# Mutating a nanobody against a BolA-like protein

The starting design was a 119-residue nanobody (VHH) modelled in complex with a BolA-like protein. All structures and binding effects described here were computed, and none was measured.

Target sequence: MSEPNVGRTAPAFAPTAAELEAALRDALAPQSLHVSDDSHQHAGHAGAREGGHYSVHLVSERFDGLSRLARHRLVYDAVASWMPRGIHALALTTLTPTEAARSTP

Starting nanobody: EVQLVESGGGVVQPGGSLRLSCAASGSISSGRPMAWYRQAPGKQRELVALISNDGSEGSADSVKGRFTISRVNAKDTVYLQMNSLRPEDTALYYCYMLVRRRRFLYAYWGQGTLVTVSS

Predicted structure:
Amino acid sequence: MSEPNVGRTAPAFAPTAAELEAALRDALAPQSLHVSDDSHQHAGHAGAREGGHYSVHLVSERFDGLSRLARHRLVYDAVASWMPRGIHALALTTLTPTEAARSTP
Amino acid sequence: EVQLVESGGGVVQPGGSLRLSCAASGSISSGRPMAWYRQAPGKQRELVALISNDGSEGSADSVKGRFTISRVNAKDTVYLQMNSLRPEDTALYYCYMLVRRRRFLYAYWGQGTLVTVSS
Repeated sequence: MSEPNVGRTAPAFAPTAAELEAALRDALAPQSLHVSDDSHQHAGHAGAREGGHYSVHLVSERFDGLSRLARHRLVYDAVASWMPRGIHALALTTLTPTEAARSTP
Repeated sequence: EVQLVESGGGVVQPGGSLRLSCAASGSISSGRPMAWYRQAPGKQRELVALISNDGSEGSADSVKGRFTISRVNAKDTVYLQMNSLRPEDTALYYCYMLVRRRRFLYAYWGQGTLVTVSS
């Protein structure tokens, strides 16, 4: 069970990649999902001290007919409670199965 | 990079009012989700009020009817009007903004402005 952020008087714990994967899987039932914690690649930059960096690669039939903005809104809704918990940046790749087949070598 | 600057915090008596403001700077397009959060000593940071891209507003039950979020159309500036303040509203108040850029979602926080409600 995921817990909400415990507050500023104790260190806030950013979610693990697995926690974000579980939230996205539950919300979007994707055909393909990969979440990586990229925070180590941003260590020492201003953005790194503001929170964690994650990459999300998401393939879902639910994106069919949706603009990139609308797809990003679906992802945001799924992780809305997590974003304030130490996530600074979320890099999103949001594809339909058809699009994923064309963009994958 | 986006910077959020809060202002308007201070010391006020119970029943009083304060208006917090949050101005965003940097490379920003219009119409972003913005919110106010607060963290009281020994407590978790909690959502106070939000305003979405389409202007829809919401507030936490604990402040409903007393706090109102609003936005200035020409700028990414939001206000939190706080009326009928109570000692339990004492907290550090943070502005929060979600920014979408291409394939990225970024979360930005201000440094906070302190509100103290004491008799």

Residues are numbered sequentially along each chain, not by an antibody scheme. The binder's CDR3 lay alongside a target strand, with Arg103, Leu105 and Ala107 forming backbone hydrogen bonds to target Leu92, Leu90 and His88, respectively. Binder Leu98 and Arg100 rested on an adjacent target helix, and framework residues Tyr37 and Trp109 covered target Pro84. Like charges lay close together at binder Arg100 and target Arg73, and at binder Glu1 and target Glu50.

All mutations were in the binder. Each mutant was made from, and compared with, the best design so far, called the parent.

## 1. p.Tyr96Leu/p.Tyr106Arg

In CDR3, Tyr96 grazed target Met83 and Pro84, while Tyr106 packed against target His88 and Ala89. The mutant was predicted to bind far more weakly, and no reliable complex emerged. Losing either aromatic ring could have been responsible.

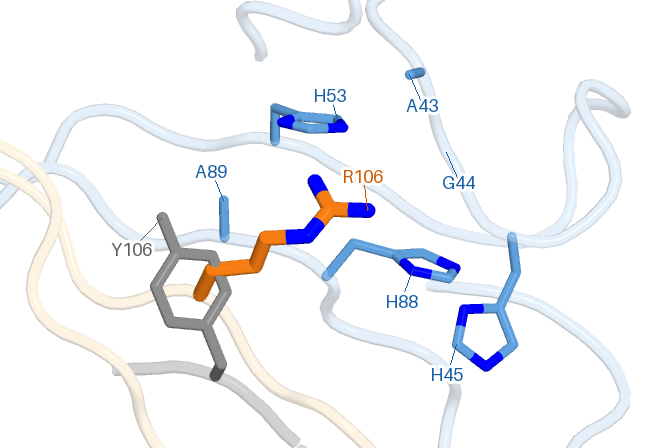
Close-up of p.Tyr106Arg with target His88 and Ala89, showing the old side chain in gray, the new one in orange and target residues in blue. Throughout, dashed lines are the polar contacts of just the one model drawn; the text counts only contacts that most of the models share.

## 2. p.Tyr96Ser/p.Arg102Pro

Tyr96 lay at the edge of target Met83 and Pro84, and Arg102, also in CDR3, brushed target Arg68 and His72. This pair came out far behind in the prediction, with an uncertain binding position. Such light contacts hardly explained the loss, though either change may have distorted the loop.

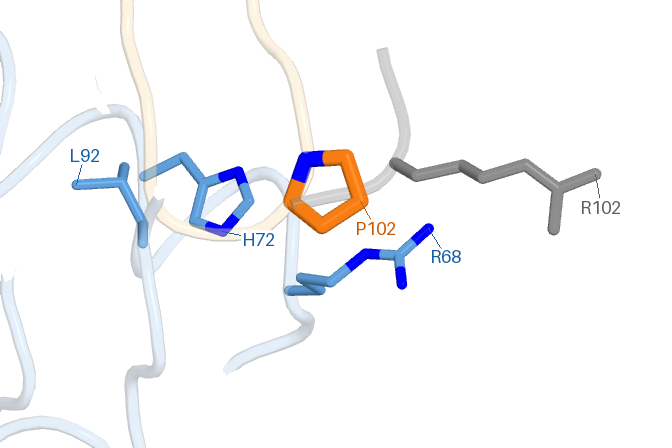
p.Arg102Pro overlaid on the parent's pose, with target Arg68, His72 and Leu92.

## 3. p.Arg103Tyr/p.Leu105Lys/p.Tyr108Arg

Arg103 and Leu105 paired with the target strand, Leu105 also packed against target Leu92, and Tyr108 rested on target His88. The mutant underperformed heavily in silico and could not be placed reliably. A charged lysine against a hydrophobic surface was one plausible cause.

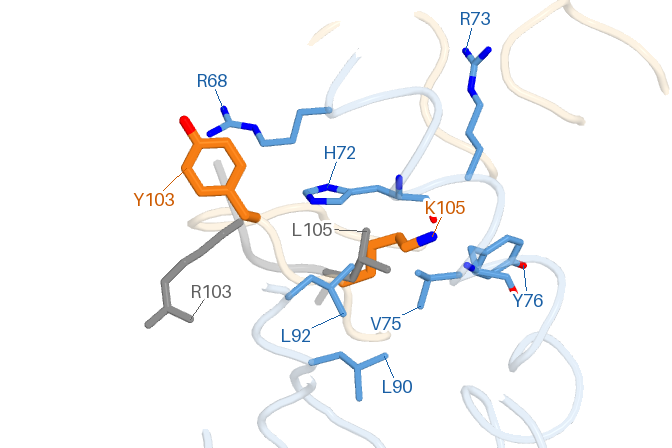
p.Leu105Lys and p.Arg103Tyr overlaid on the parent's pose, with target Arg68, His72, Leu90 and Leu92.

## 4. p.Leu98Glu/p.Ala107Asn

Leu98 packed against target Tyr76, and Ala107 hydrogen-bonded through its backbone to target His88. By the score, the mutant was far inferior, and its docking was unresolved. Glutamate may have been costly to bury, or asparagine too large beside the paired strands.

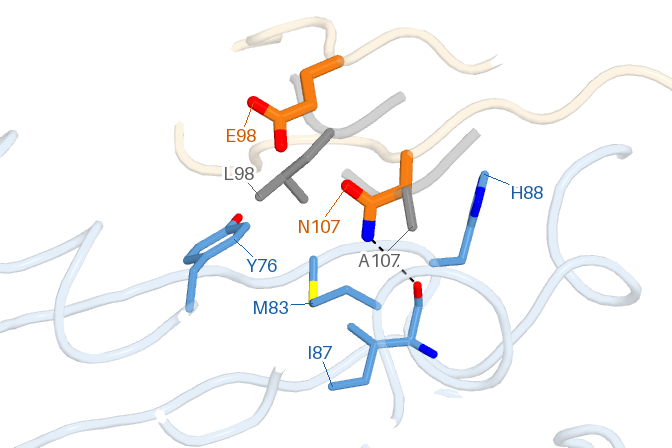
p.Ala107Asn and p.Leu98Glu with target Tyr76, Met83, Ile87 and His88.

## 5. p.Arg103Lys/p.Tyr106Asn

Arg103 shared a backbone hydrogen bond with target Leu92, and Tyr106 covered target His88 and Ala89. Predicted binding was much weaker, without a dependable model of the complex. Since lysine preserved the charge at 103, the missing ring at 106 seemed the likelier cause.

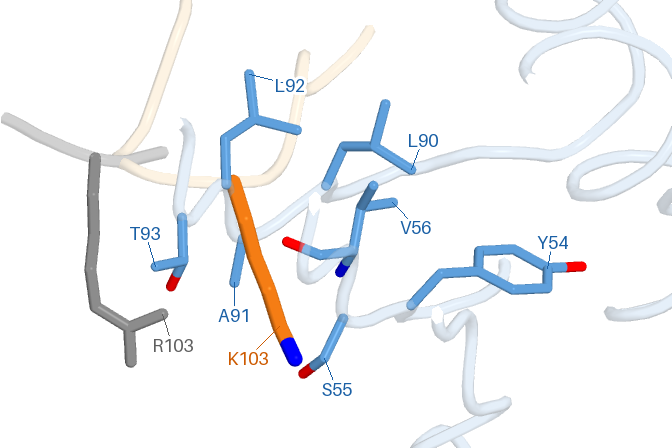
p.Arg103Lys overlaid on the parent's pose, with target Leu90, Ala91, Leu92 and Thr93.

## 6. p.Arg102Gln/p.Leu105Pro

Arg102 only skimmed target Arg68 and His72, whereas Leu105 bonded to the backbone of target Leu90 and packed against target Leu92. The mutant fell far behind in the prediction and found no convincing position. Proline lacks a backbone amide hydrogen and probably interrupted the strand pairing.

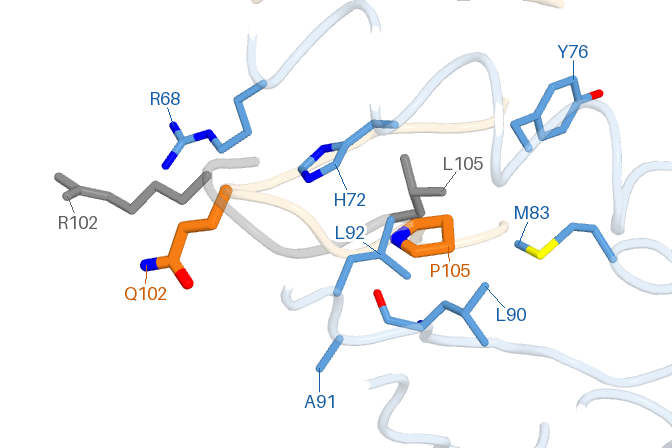
p.Leu105Pro and p.Arg102Gln overlaid on the parent's pose, with target Arg68, His72, Leu90 and Leu92.

## 7. p.Gly31Ile/p.Leu105Ile

Gly31, in CDR1, made no lasting target contact, and Leu105 engaged target Leu90 and Leu92. The mutant was predicted to bind more tightly and became the parent.

Ile105 kept both interactions, and Ile31 remained off the target. The binder shifted so that its Arg100 packed against target His72. Isoleucine favors strand conformations and may have steadied CDR3, but the two mutations were not separated.

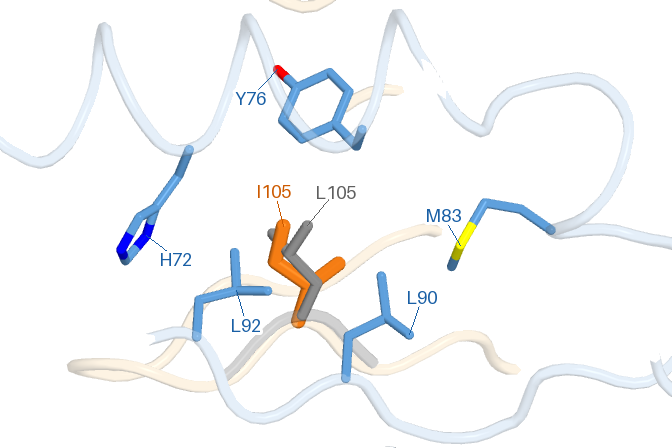
p.Leu105Ile with target His72, Tyr76, Met83, Leu90 and Leu92.

## 8. p.Val99Glu/p.Arg103Asp

Val99, in CDR3, had no persistent target contact, and Arg103 paired with the backbone of target Leu92. The mutant was level with the parent in silico and was not retained. Asp103 kept the backbone bond and added a salt bridge to target Arg68, while Glu99 stayed off the target. The contacts did not explain why the new charge pair brought no net gain.

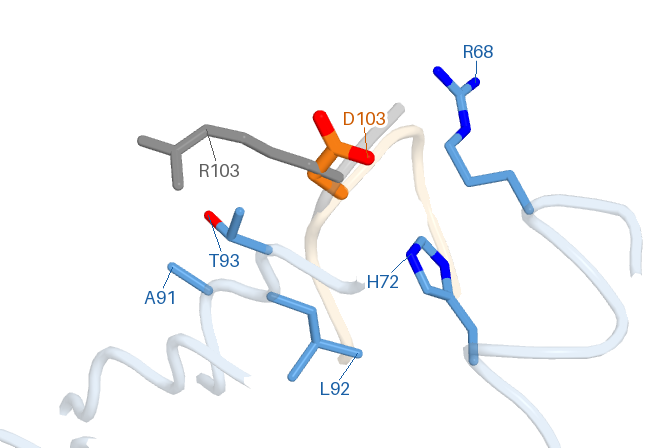
p.Arg103Asp with target Arg68, His72 and Leu92.

## 9. p.Tyr96Phe/p.Ile105Gln

In this parent, Tyr96 packed against target Pro84, and Ile105 engaged target Leu90 and Leu92. The mutant was far inferior by the score, with no trustworthy placement. Polar glutamine probably suited the hydrophobic site poorly, although the lost hydroxyl at 96 could also have mattered.

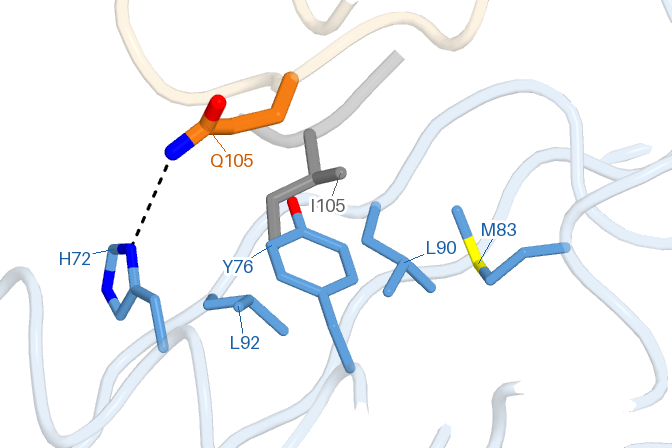
p.Ile105Gln with target Tyr76, Met83, Leu90 and Leu92.

## 10. p.Leu98Gly/p.Arg100Met/p.Ala107Met

Leu98 lightly touched target Met83, Arg100 packed against target Leu69 and His72 and hydrogen-bonded to the latter, and Ala107 paired with target His88. Much weaker binding was predicted, and the complex was poorly defined. Glycine may have loosened the loop, or methionine may have crowded position 107.

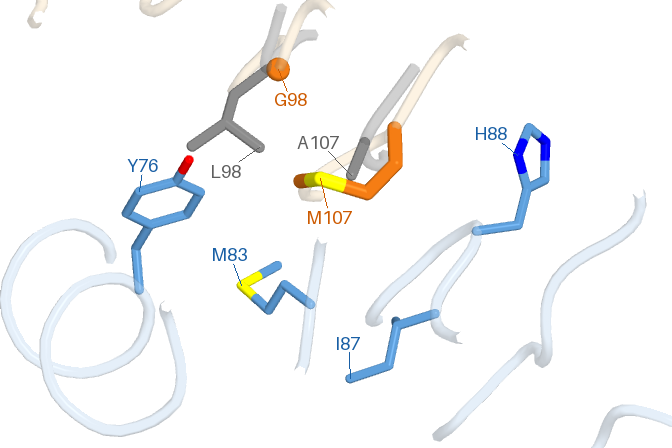
p.Ala107Met and p.Leu98Gly with target Tyr76, Met83, Ile87 and His88.

## 11. p.Arg100Trp/p.Ile105Thr/p.Tyr106Met

Arg100 contacted target Leu69 and His72, Ile105 target Leu90 and Leu92, and Tyr106 target His88 and Ala89. The mutant underperformed by a wide margin in silico, yielding no credible arrangement. Added bulk at 100, polarity at 105 and loss of the ring at 106 were all possible causes.

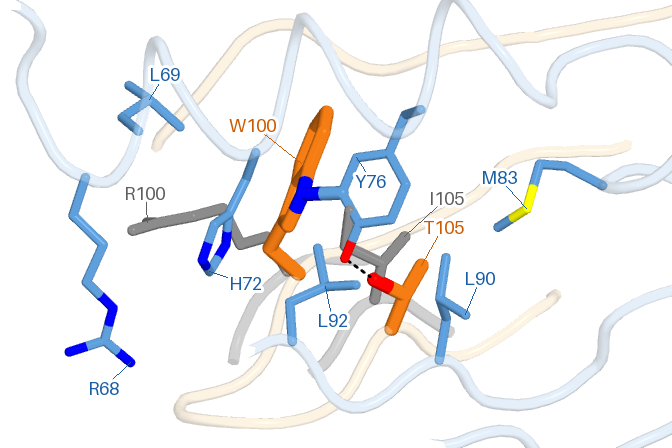
p.Ile105Thr and p.Arg100Trp with target Leu69, His72, Leu90 and Leu92.

## 12. p.Ser52Thr/p.Leu98Ile/p.Arg100Leu

Ser52, in CDR2, made no regular target contact, Leu98 grazed target Met83, and Arg100 lay on target Leu69 and His72. Predicted binding was essentially unchanged, so the parent was kept.

In a shifted pose, Ile98 packed against target Tyr76 and Met83, and Leu100 kept target Leu69 but lost His72. Binder Arg102 moved against target Arg68, and their repulsion may have offset the added packing.

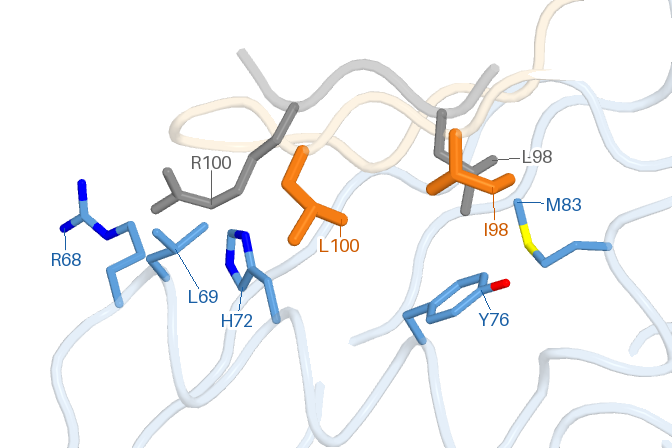
p.Arg100Leu and p.Leu98Ile with target Leu69, His72, Tyr76 and Met83.

## 13. p.Arg103Asp/p.Ile105Tyr

Arg103 and Ile105 paired with the backbones of target Leu92 and Leu90, and Ile105 also packed against target Leu92. The mutant came out about even in the prediction and was set aside.

Asp103 again formed a salt bridge with target Arg68. Tyr105 hydrogen-bonded to target His72 and packed widely between helix and strand, including against target Tyr76, Val79 and Met83. The site thus accepted a large ring, but the binder shifted, and its Arg100 left target Leu69 while its Tyr106 left target His88, perhaps cancelling the gains.

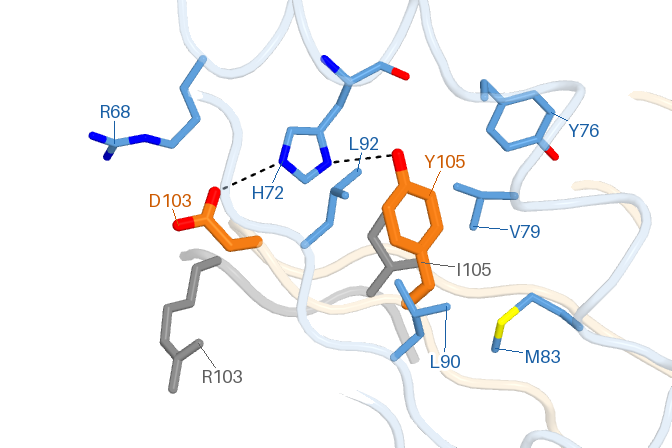
p.Ile105Tyr and p.Arg103Asp with target Arg68, His72, Tyr76, Val79 and Met83.

## 14. p.Tyr96Pro/p.Phe104Leu

Tyr96 rested on target Pro84, and Phe104, in CDR3, on target Ala91. The mutant was predicted to bind far more weakly and lacked a well-defined position. Proline may have disrupted the base of CDR3, or leucine may have covered the target strand less well.

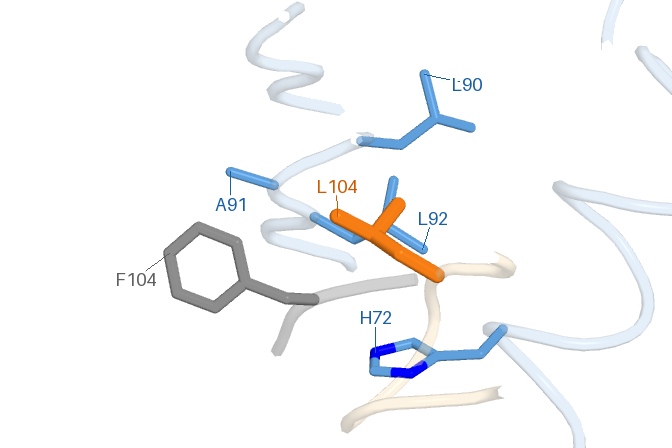
p.Phe104Leu overlaid on the parent's pose, with target Leu90, Ala91 and Leu92.

## 15. p.Pro33Phe/p.Ile105Thr/p.Tyr106Arg

Pro33, in CDR1, packed against target Tyr76, while Ile105 and Tyr106 lay along the target strand from His88 to Leu92. The score rated the mutant far inferior, and no reliable complex was obtained. Thr105 and Arg106 had each appeared in an earlier large loss, so the effect of Phe33 could not be judged.

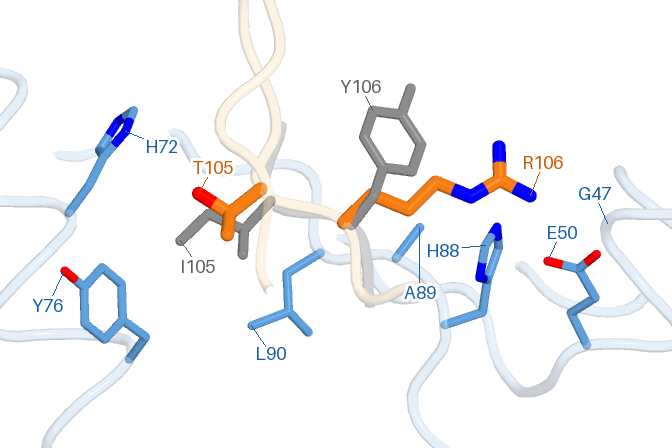
p.Ile105Thr and p.Tyr106Arg overlaid on the parent's pose, with target Tyr76, His88, Ala89 and Leu90.

## 16. p.Pro33Thr/p.Arg103Asp/p.Ala107Ser

Pro33 touched target Tyr76, and Arg103 and Ala107 made backbone hydrogen bonds to target Leu92 and His88. The mutant outperformed the parent in silico and replaced it.

The pose shifted, and Thr33 hydrogen-bonded to target Tyr76. Asp103 formed its salt bridge with target Arg68, and Ser107 added hydrogen bonds to the backbones of target Met83 and Ile87. Binder Arg32, however, now lay against the like-charged target Arg73. Because Asp103 had twice appeared without a net gain, the new hydrogen bonds may have contributed, alone or together with it.

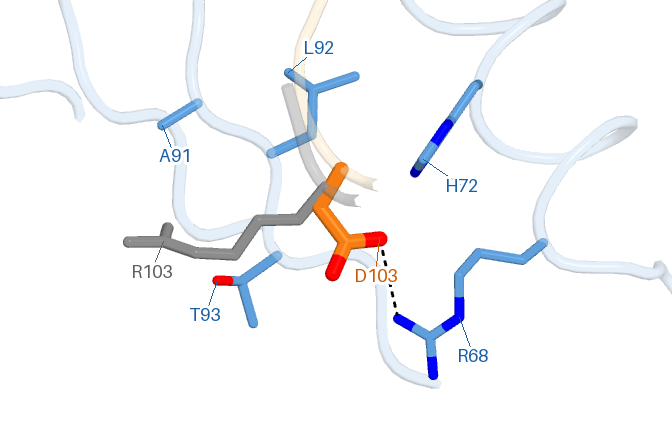
p.Arg103Asp with target Arg68, His72, Ala91 and Leu92.

## 17. p.Ile105Leu/p.Ser107Ala

These mutations restored the starting residues. Ile105 packed against target Tyr76 and Leu92, and Ser107 bonded to target Met83, Ile87 and His88. The mutant was comparable by the score and was not adopted.

With another shift in pose, Leu105 packed against target Tyr76, Leu90 and Leu92, while Ala107 kept only the bonds to target His88. Neither isoleucine nor the serine hydroxyl therefore appeared essential, which pointed tentatively to Thr33, perhaps with Asp103, as the source of the preceding gain.

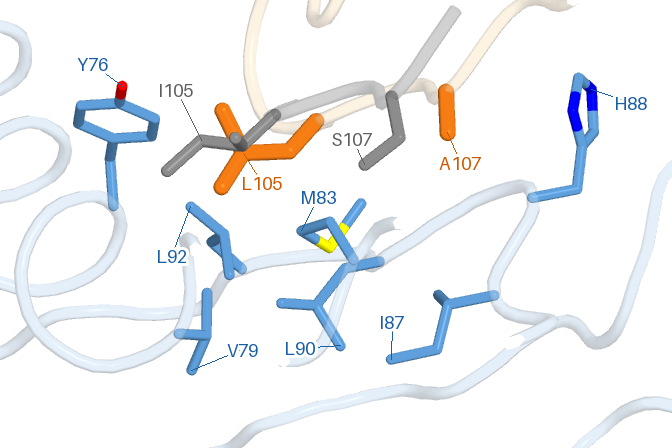
p.Ile105Leu and p.Ser107Ala with target Tyr76, Met83, Ile87, His88 and Leu90.

## 18. p.Val99Glu/p.Arg100Leu

Val99 had no stable target contact, and Arg100 packed against target Leu69 and His72, with a hydrogen bond to the latter. The mutant came out ahead in the prediction and became the parent.

Leu100 packed against target His72, Arg73 and Tyr76, which Glu99 only grazed. The binder shifted, bringing its Ile31 onto target Leu69, Arg73 and Tyr76. Binder Arg32 left target Arg73, and binder Tyr106 left target His88. Reduced positive charge and added hydrophobic packing probably suited this arginine-bearing helix. Both mutations had appeared in neutral mutants, however, so the benefit seemed to depend on context.

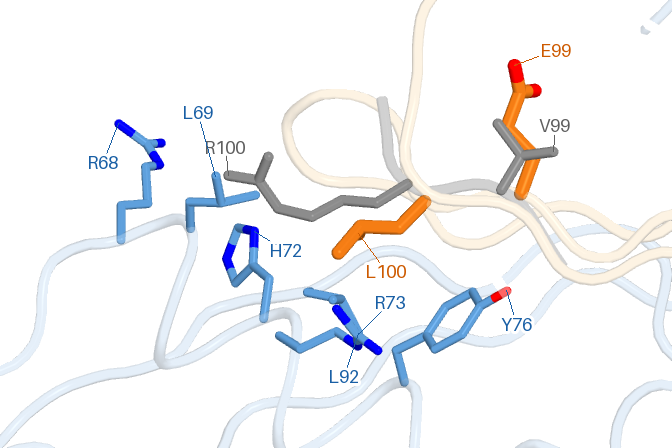
p.Arg100Leu and p.Val99Glu with target Leu69, His72, Arg73 and Tyr76.

## 19. p.Arg32His/p.Leu98Val

Arg32, in CDR1, brushed target Tyr76. Leu98 hydrogen-bonded to that residue through its backbone and packed against target Tyr76, Ala80 and Met83. The mutant was predicted to bind more weakly and was discarded.

His32 hydrogen-bonded to target Arg73 and packed against it and Tyr76, but the shorter Val98 reached only target Tyr76. The pose shifted, pulling binder Ile31 off the helix and bringing binder Arg102 near target Arg68. Lost packing and renewed repulsion plausibly outweighed the new contacts.

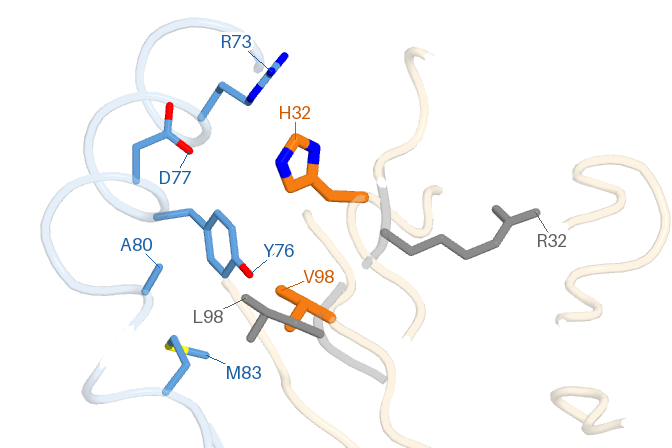
p.Leu98Val and p.Arg32His with target Arg73, Tyr76, Ala80 and Met83.

## The best design

Mutant 18 was the best overall, carrying p.Gly31Ile/p.Pro33Thr/p.Val99Glu/p.Arg100Leu/p.Arg103Asp/p.Leu105Ile/p.Ala107Ser. It was predicted to bind far more tightly than the starting design, and its interface was modelled with confidence.

Final nanobody: EVQLVESGGGVVQPGGSLRLSCAASGSISSIRTMAWYRQAPGKQRELVALISNDGSEGSADSVKGRFTISRVNAKDTVYLQMNSLRPEDTALYYCYMLELRRDFIYSYWGQGTLVTVSS

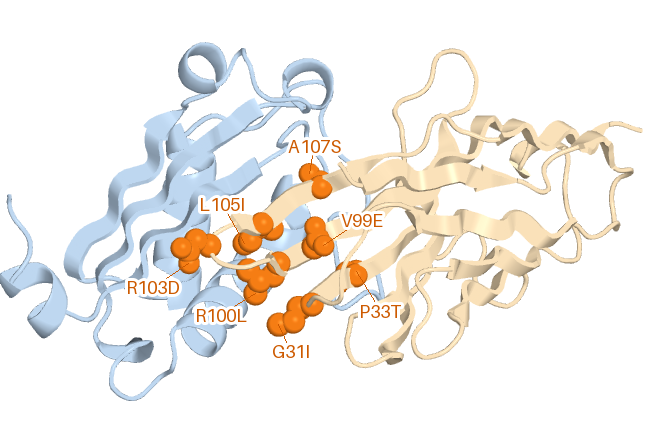
The whole final complex, with the target in pale blue, the binder in pale orange and side chains that differ from the start as orange spheres.

## What the predictions favored for this target

The predictions favored a CDR3 whose backbone paired with target Leu92, Leu90 and His88 through binder positions 103, 105 and 107. Aspartate at 103 complemented target Arg68, though it did not guarantee a gain. Position 105 suited a sizeable, mostly hydrophobic side chain between helix and strand (isoleucine, leucine or tyrosine), and 107 a small one (alanine or serine).

On the target helix, the favored arrangement surrounded Tyr76 with binder Ile31, Leu98 and Leu100, plus a hydrogen bond from Thr33. Binder Phe104, Tyr106 and Tyr108 covered the target strand, while Tyr37, Tyr96 and Trp109 covered target Pro84. Framework Leu47 also reached Val6 and Arg8 near the target's N-terminus.

The predictions argued against proline, lysine, glutamine or threonine at binder position 105, larger side chains at 107, shortened or charged ones at 98, and positive charge facing target Arg68 or Arg73. Every mutant that replaced Tyr96, Phe104, Tyr106 or Tyr108 also fared far worse in silico. Because mutations always came in combination, these preferences remained inferences about individual positions.